The target is a bacterial VOC family protein.

Target sequence: MAHGVVHFEIPATDPDKVADFYRQLFGWQIDKMSVGESEYWFVMSGPVDEQGAPKESGYINGGLYRRQMPDQTPVNYVDVESVDEYTNKARALGAKVVMEKTPVPGMGWFSLLADPDGNSFGVWQNDTAAG

Starting binder sequence: SLSEAEKELRKLVLRRFAIALLYGAMLKGRKIDPKVVNAWRKAQKDDPEFLKEFERVYKEITQ

The predicted pose of the binder on its target:
């Protein structure tokens, strides 16, 4: 069974500047939202539907945020049927678990991992009952 | 127990997901299930500064 990348995240020291870079280079639509001092930039790399999901194959939505730890690097999230299963499989293959399975209430579950070369990635399980 | 760095990472990642929840509600003009909102209040209990702002924005979107 194939498992696709469903989200990418880009850390940035100056997210407004990086957002402008990608808007100019690729024409990405990037919406900033703030909750108090916390910020997130929602990245649409192609056309989206009314729910904000990609309308065409080949486009993936992402996010952009202010780097808060100097070792943060870009992260891809891969859609899986079970975060438990894939965290265990990843560990058996030599991955380090950076964040254990964590509920995202109303949306799903995720783990944050590092491959054997130290590159971070995430696994995501859709589950509206999470939480 | 988690290290201070791991606790900080968890807090920051959960903040981003909470912002995503509110962003989705804002775009669609739809209410969030109260059970989901209560679950987020619990998930944010150790992050009171963010929770205060989360509540404020949630009220603005739904009112």
């Amino acid at each position: 069974m194939a498992h696709g990348v469903v989200h990418f995240e880009i850390p940035a020291t100056d997210p407004d500047k990086v957002a402008d870079f990608y808007r100019q280079l690729f024409g990405w639509q990037i919406d900033k939202m703030s909750v108090g001092e916390s910020e997130y930039w929602f990245v649409m790399s192609g056309p989206v539907d009314e729910q904000g999901a990609p309308k065409e194959s080949g486009y993936i939505n992402g996010g952009l945020y202010r780097r808060q730890m100097p070792d943060q690097t870009p992260v891809n999230y891969v859609d899986v049927e079970s975060v438990d299963e894939y965290t265990n499989k990843a560990r058996a293959l030599g991955a380090k678990v950076v964040m254990e399975k964590t509920p995202v209430p109303g949306m799903g579950w995720f783990s944050l991992l590092a491959d054997p070369d130290g590159n971070s990635f995430g696994v995501w399980q859709n589950d509206t009952a999470a939480g | 127990s988690l290290s201070e760095a791991e606790k900080e990472l968890r807090k920051l990642v959960l903040r981003r997901f909470a912002i995503a929840l509110l962003y989705g509600a804002m775009l669609k003009g739809r209410k969030i299930d109260p059970k989901v909102v209560n679950a987020w209040r619990k998930a944010q209990k150790d992050d009171p500064e963010f929770l205060k702002e989360f509540e404020r924005v949630y009220k603005e979107i739904t009112q």

All structures and binding changes described here come from a computational model that evaluates predicted interfaces, and none is measured.

## Step 1: R10Q+L22F

The binder's R10 rests on target M99 and hydrogen-bonds to T102, while its L22 grazes target M33 and V35. With R10Q+L22F, affinity is expected to stay put, so the starting design remains the template. Q10 touches M99 and T102 without the hydrogen bond, and F22 meets M33 and V35 more fully. The two effects may be small, or may cancel.

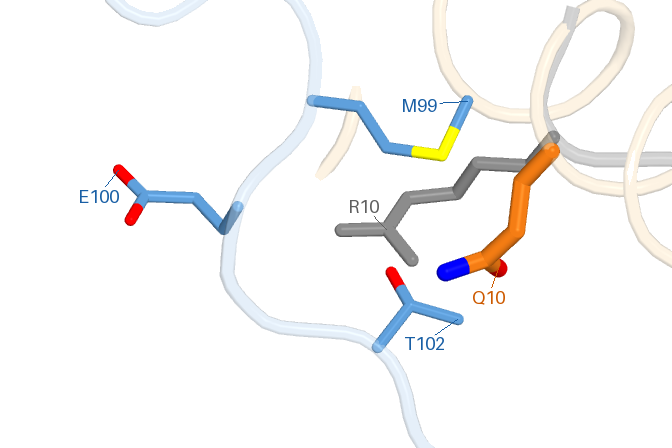
R10Q near target M99, E100 and T102, with the old side chain gray, the new one orange and target residues blue. Only one of the repeated predictions is pictured each time, with dashes for its possible hydrogen bonds; the discussion ignores those that don't recur across predictions.

## Step 2: L21F+Y23R

On the binder's first helix, L21 has no steady partner, and Y23 lies against target M33 and F42 while hydrogen-bonding to D31. Predicted binding improves with L21F+Y23R, which becomes the template. F21 reaches target M107, and R23 forms a salt bridge with D31 while keeping F42. Binder F17 also gains target Y77, although R10 loses its hydrogen bond. Either the added hydrophobic contact or the charge pairing could account for the gain.

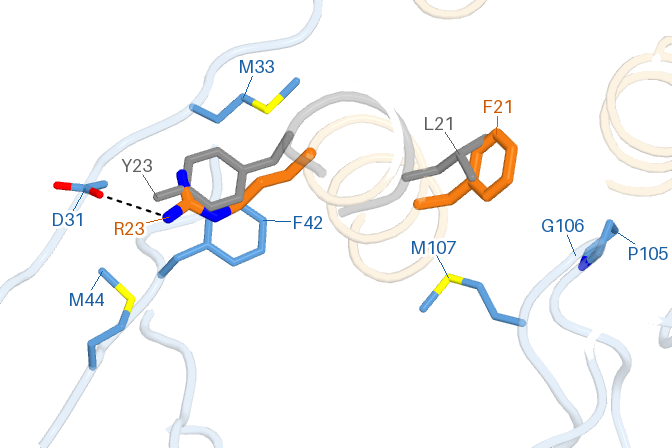
L21F+Y23R with target D31, M33, F42 and M107.

## Step 3: K11R+L27K

Binder K11 makes no lasting contact, and L27 leans on target Q51. After K11R+L27K, the binder is predicted to bind as before, and the template stands. R11 also finds no partner, and K27 retains Q51, suggesting that this polar loop does not require a hydrophobic neighbour.

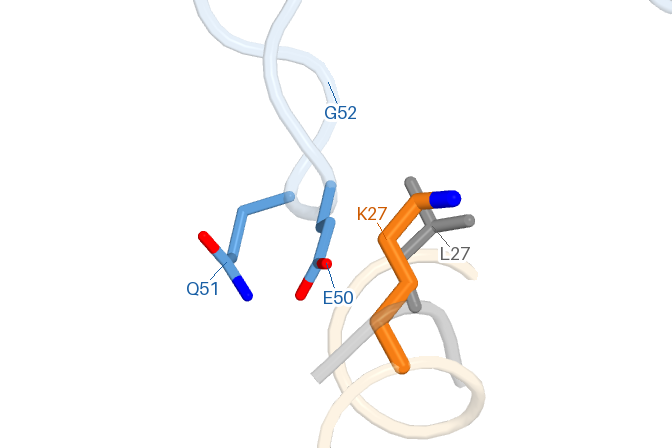
L27K beside target E50, Q51 and G52.

## Step 4: L22V+L27F

Binder L22 skims target M33 and V35, and L27 touches Q51. In the event of L22V+L27F, affinity is expected to decrease, and the pair is dropped. V22 contacts only M33, while F27 spreads over target E50, Q51 and G52. A ring may suit this polar loop poorly, or the β-branched valine may weaken the helix.

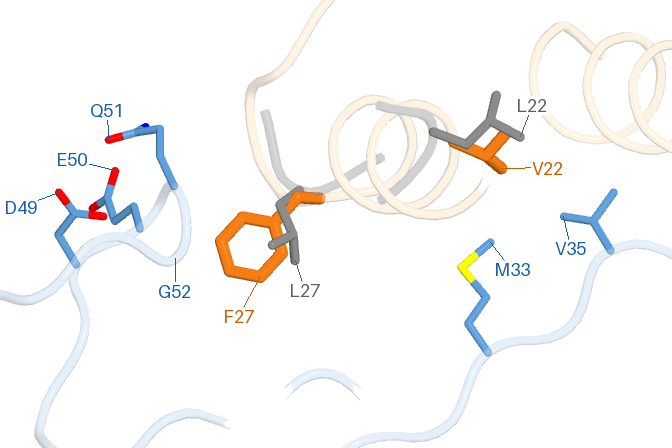
L22V+L27F with target M33, V35, E50, Q51 and G52.

## Step 5: L12M+R15V

The binder's L12 sits against target Q68, and its R15 only brushes target S38. Modelled binding deteriorates sharply with L12M+R15V, so the template is kept. The variant cannot be placed reliably on the target, leaving no new contacts to interpret. The sparse original contacts do not explain so large a loss.

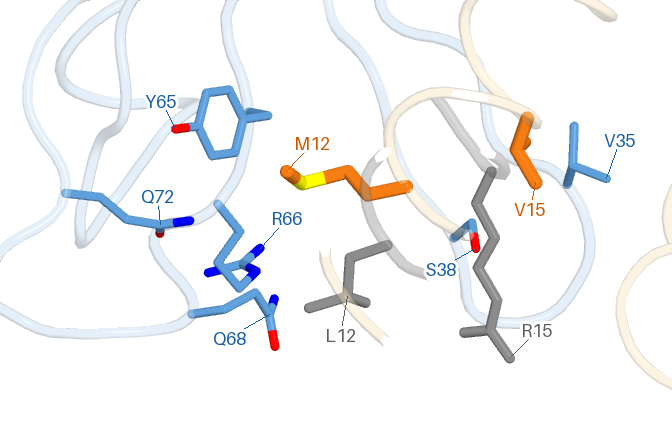
L12M+R15V near target S38, Y65 and Q68.

## Step 6: E8K+A20I

Binder E8 lies on target M69, and the small A20 touches only target F42. After E8K+A20I, the binder is predicted to bind tighter, and this variant becomes the template. K8 keeps M69 and adds a hydrogen bond to the backbone of target Q68. I20 spans target Y40, F42 and M107, plausibly filling hydrophobic space that alanine leaves empty, though the two changes are not separated here.

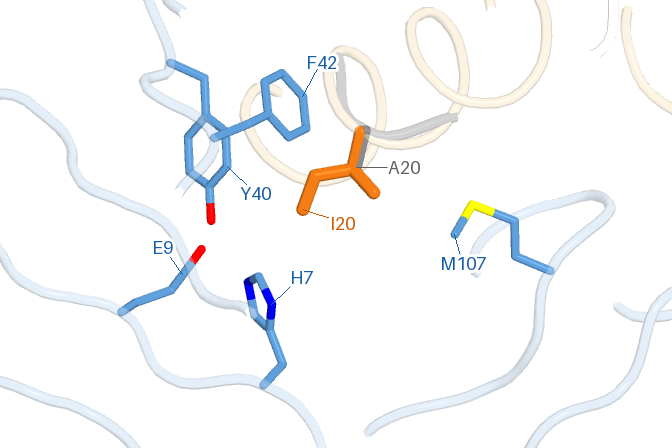
A20I among target H7, E9, Y40, F42 and M107.

## Step 7: R15Y+F21M

Binder R15 lies at the edge of target S38, and F21 covers target M107. With R15Y+F21M, affinity is expected to fall steeply, and neither change is kept. Y15 and M21 have the same partners as their predecessors, but binder I20 loses M107. Poorer packing there may contribute, as may the removal of R15, which step 5 shares.

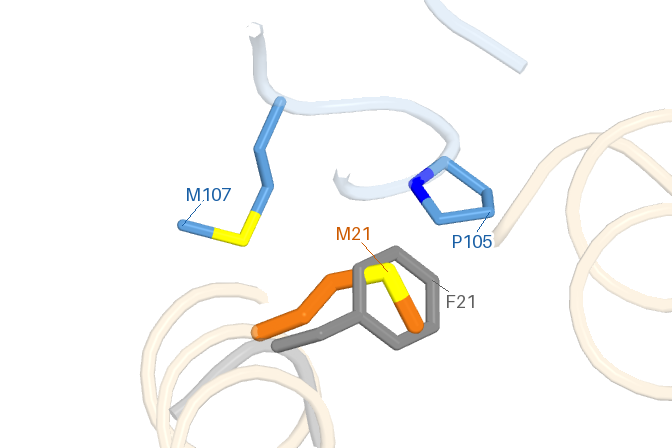
F21M beside target P105 and M107.

## Step 8: I20V+R23L

The binder's I20 contacts target Y40, F42 and M107, and its R23 pairs with target D31 beside F42. Predicted binding deteriorates with I20V+R23L, leaving the template in place. V20 keeps all three partners with a smaller side chain, whereas L23 touches M33 and F42 but cannot form the salt bridge. The lost charge pair is a likely cause, perhaps compounded by looser packing.

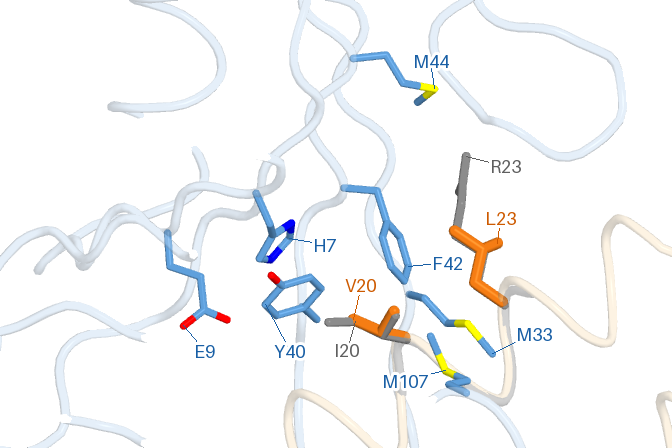
I20V+R23L with target M33, Y40, F42 and M107.

## Step 9: R23E+W40F

Binder R23 bridges to target D31, while W40, on the second helix, rests on target V104 and P105 and hydrogen-bonds to the P105 backbone. After R23E+W40F, the binder is predicted to bind far more loosely, and the pair is discarded. E23 touches M33 and F42 but replaces the salt bridge with a negative charge near D31. F40 preserves the packing yet lacks the indole NH that donates a hydrogen bond. Both losses may matter.

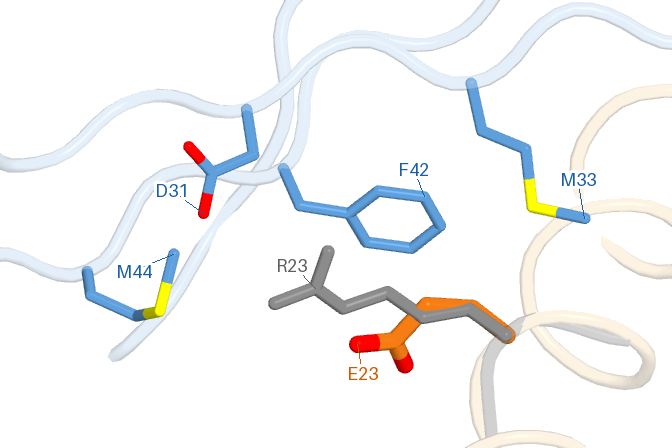
R23E near target D31, M33, F42 and M44.

## Step 10: R15V+F17T

Binder R15 grazes target S38, whereas F17 nestles among target Y77, V104, F110 and W124. In the event of R15V+F17T, affinity is expected to drop sharply, so the template is unchanged. No dependable bound arrangement emerges. A small, polar threonine would fill this largely aromatic pocket poorly, but R15V also occurs in step 5 and could itself be responsible.

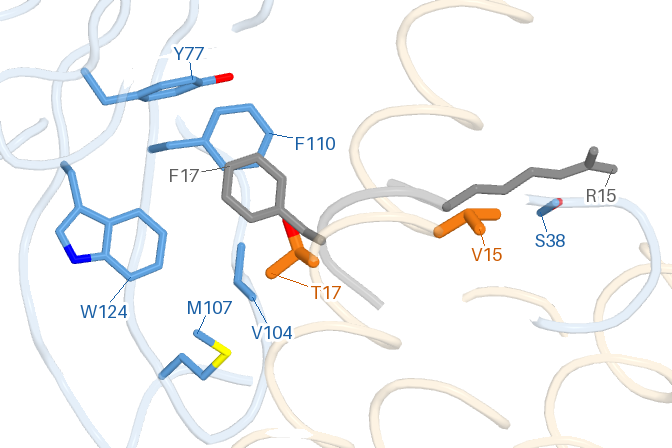
R15V+F17T laid onto the earlier design's pose, with target S38, Y77, V104, F110 and W124.

## Step 11: F17Y+I19V

Binder F17 occupies the aromatic pocket, and I19 contacts target M33, V35, S38, E39, Y40 and F42. Computed binding weakens with F17Y+I19V, which is not carried forward. Y17 keeps the same neighbours, while the shorter V19 loses S38 and E39. The cost may come from reduced coverage or from placing a hydroxyl in hydrophobic surroundings.

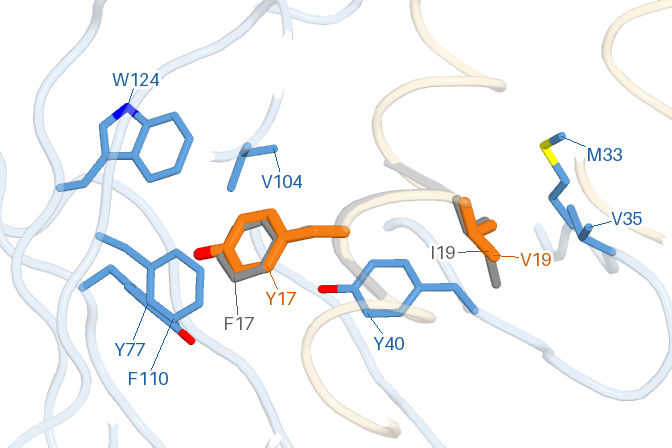
F17Y+I19V with target M33, V35, Y40, Y77, F110 and W124.

## Step 12: K8L+V57F

Binder K8 touches target M69 and hydrogen-bonds to the Q68 backbone, and V57, on the third helix, meets target V35. After K8L+V57F, the binder is predicted to bind much as before, and the template stays. L8 retains only M69, while F57 adds target M33. Unless that contact compensates, the K8 hydrogen bond matters little, which would point toward A20I as the source of the gain in step 6.

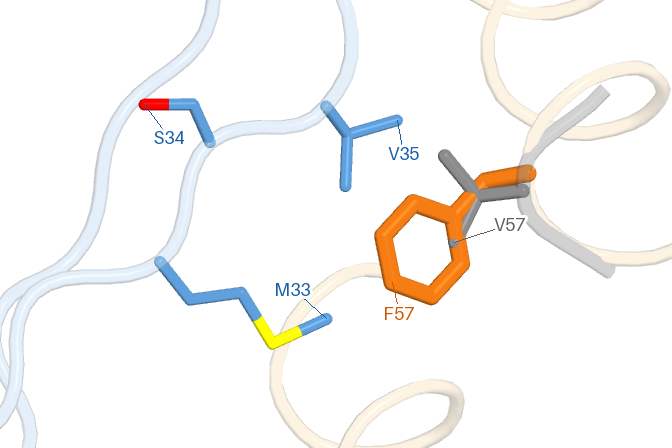
V57F beside target M33, S34 and V35.

## Step 13: I19Y+V36H

Binder I19 lies across the target strands bearing M33 and F42, and V36 sits on target P105 and G106. With I19Y+V36H, affinity is expected to decrease, and the variant is set aside. Y19 gains hydrogen bonds to target S38 and to the backbone of V35, S38 and E39, but H36 scarcely reaches G106. Binder I20 loses target Y40 and F42, and binder W40 loses its hydrogen bond. The new polar bonds apparently cannot offset the disturbance to existing contacts.

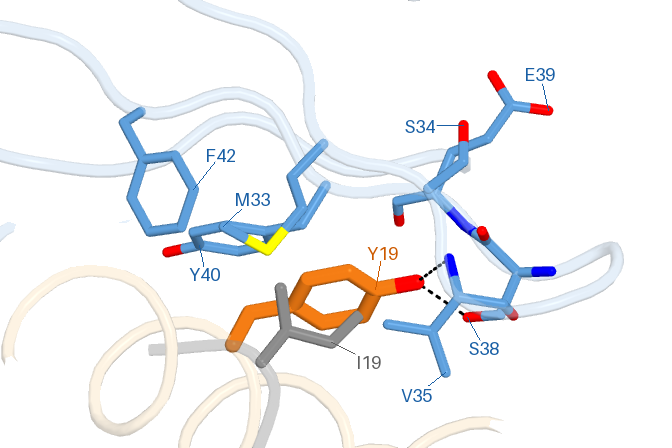
I19Y with target M33, V35, S38, E39, Y40 and F42.

## Step 14: V13L+W40K

Binder V13 meets target M99 and F110, and W40 holds target V104 and P105. Predicted binding deteriorates severely with V13L+W40K, and the template is retained. L13 keeps both partners, but K40 touches only P105 and makes no backbone hydrogen bond. As in step 9, removing tryptophan is a plausible cause, though crowding by leucine cannot be excluded.

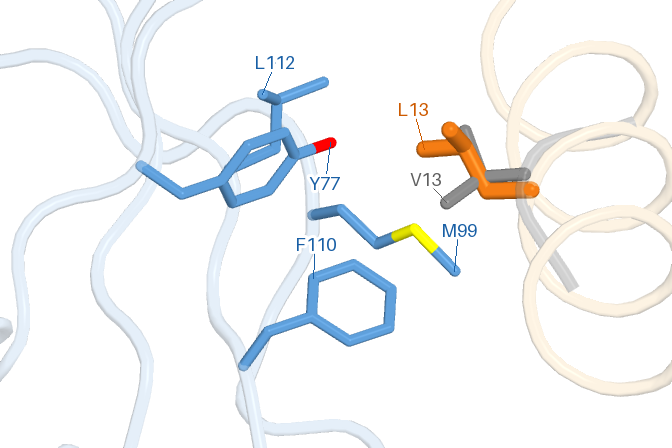
V13L near target Y77, M99, F110 and L112.

## Step 15: L12F+R16Q

Binder L12 contacts target Q68 and M69, while R16 forms a salt bridge with target E9 and lies against Y40 and Y65. After L12F+R16Q, the binder is predicted to bind more loosely, so both changes are dropped. Q16 keeps the tyrosines but loses the bridge. F12 trades M69 for Y65, and binder K8 loses its contacts. The missing charge pair and the bulkier ring may both contribute.

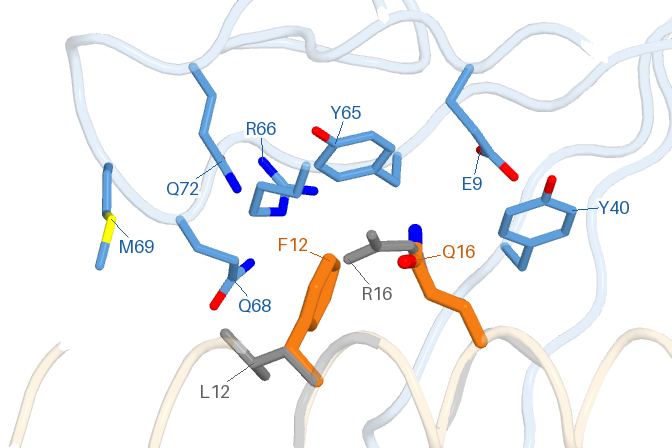
L12F+R16Q with target E9, Y40, Y65, Q68 and M69.

## Step 16: R10Q+A39K

Binder R10 rests on target M99, and A39 touches target P105 and G131. In the event of R10Q+A39K, affinity is expected to stay put, and the template is unaltered. Both positions keep their partners, and K39 adds a hydrogen bond to the backbone of target A129. That bond lies near the end of the target chain, where exposure to water may limit its value.

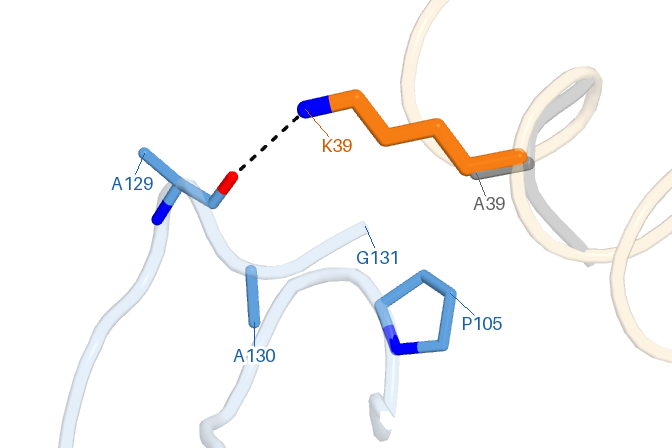
A39K beside target P105, A129, A130 and G131.

## What the predictions favor

The best design comes from step 6 and carries E8K+A20I+L21F+Y23R. It has a confidently modelled interface and is predicted to bind more tightly than the starting design.

Final binder sequence: SLSEAEKKLRKLVLRRFAIIFLRGAMLKGRKIDPKVVNAWRKAQKDDPEFLKEFERVYKEITQ

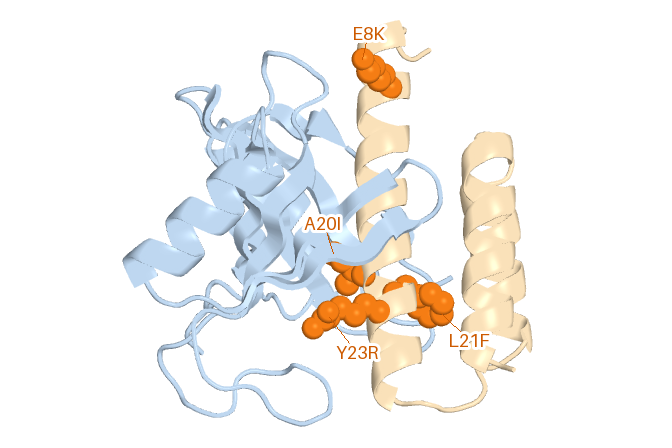
The final complex, with the target pale blue, the binder pale orange and side chains that differ from the start shown as orange spheres.

Because every step pairs two changes, preferences at single positions remain inferences. The predictions favor a hydrophobic face on the binder's first helix: F17 in the pocket around target F110 and W124, I19 and I20 over target Y40 and F42, and F21 on target M107. They also favor arginines at binder positions 16 and 23, opposite target E9 and D31, and tryptophan at position 40 to cover target P105 and bond to its backbone. Binder R15 is best retained, since every variant lacking it fares far worse in the model, although its contacts do not explain why.

Binder positions 8, 10, 11, 39 and 57 appear tolerant of the changes tried. The predictions disfavor smaller or more polar residues in the hydrophobic face, neutral or acidic replacements for the salt-bridging arginines, and added bulk or hydrogen bonds that come at the expense of existing packing.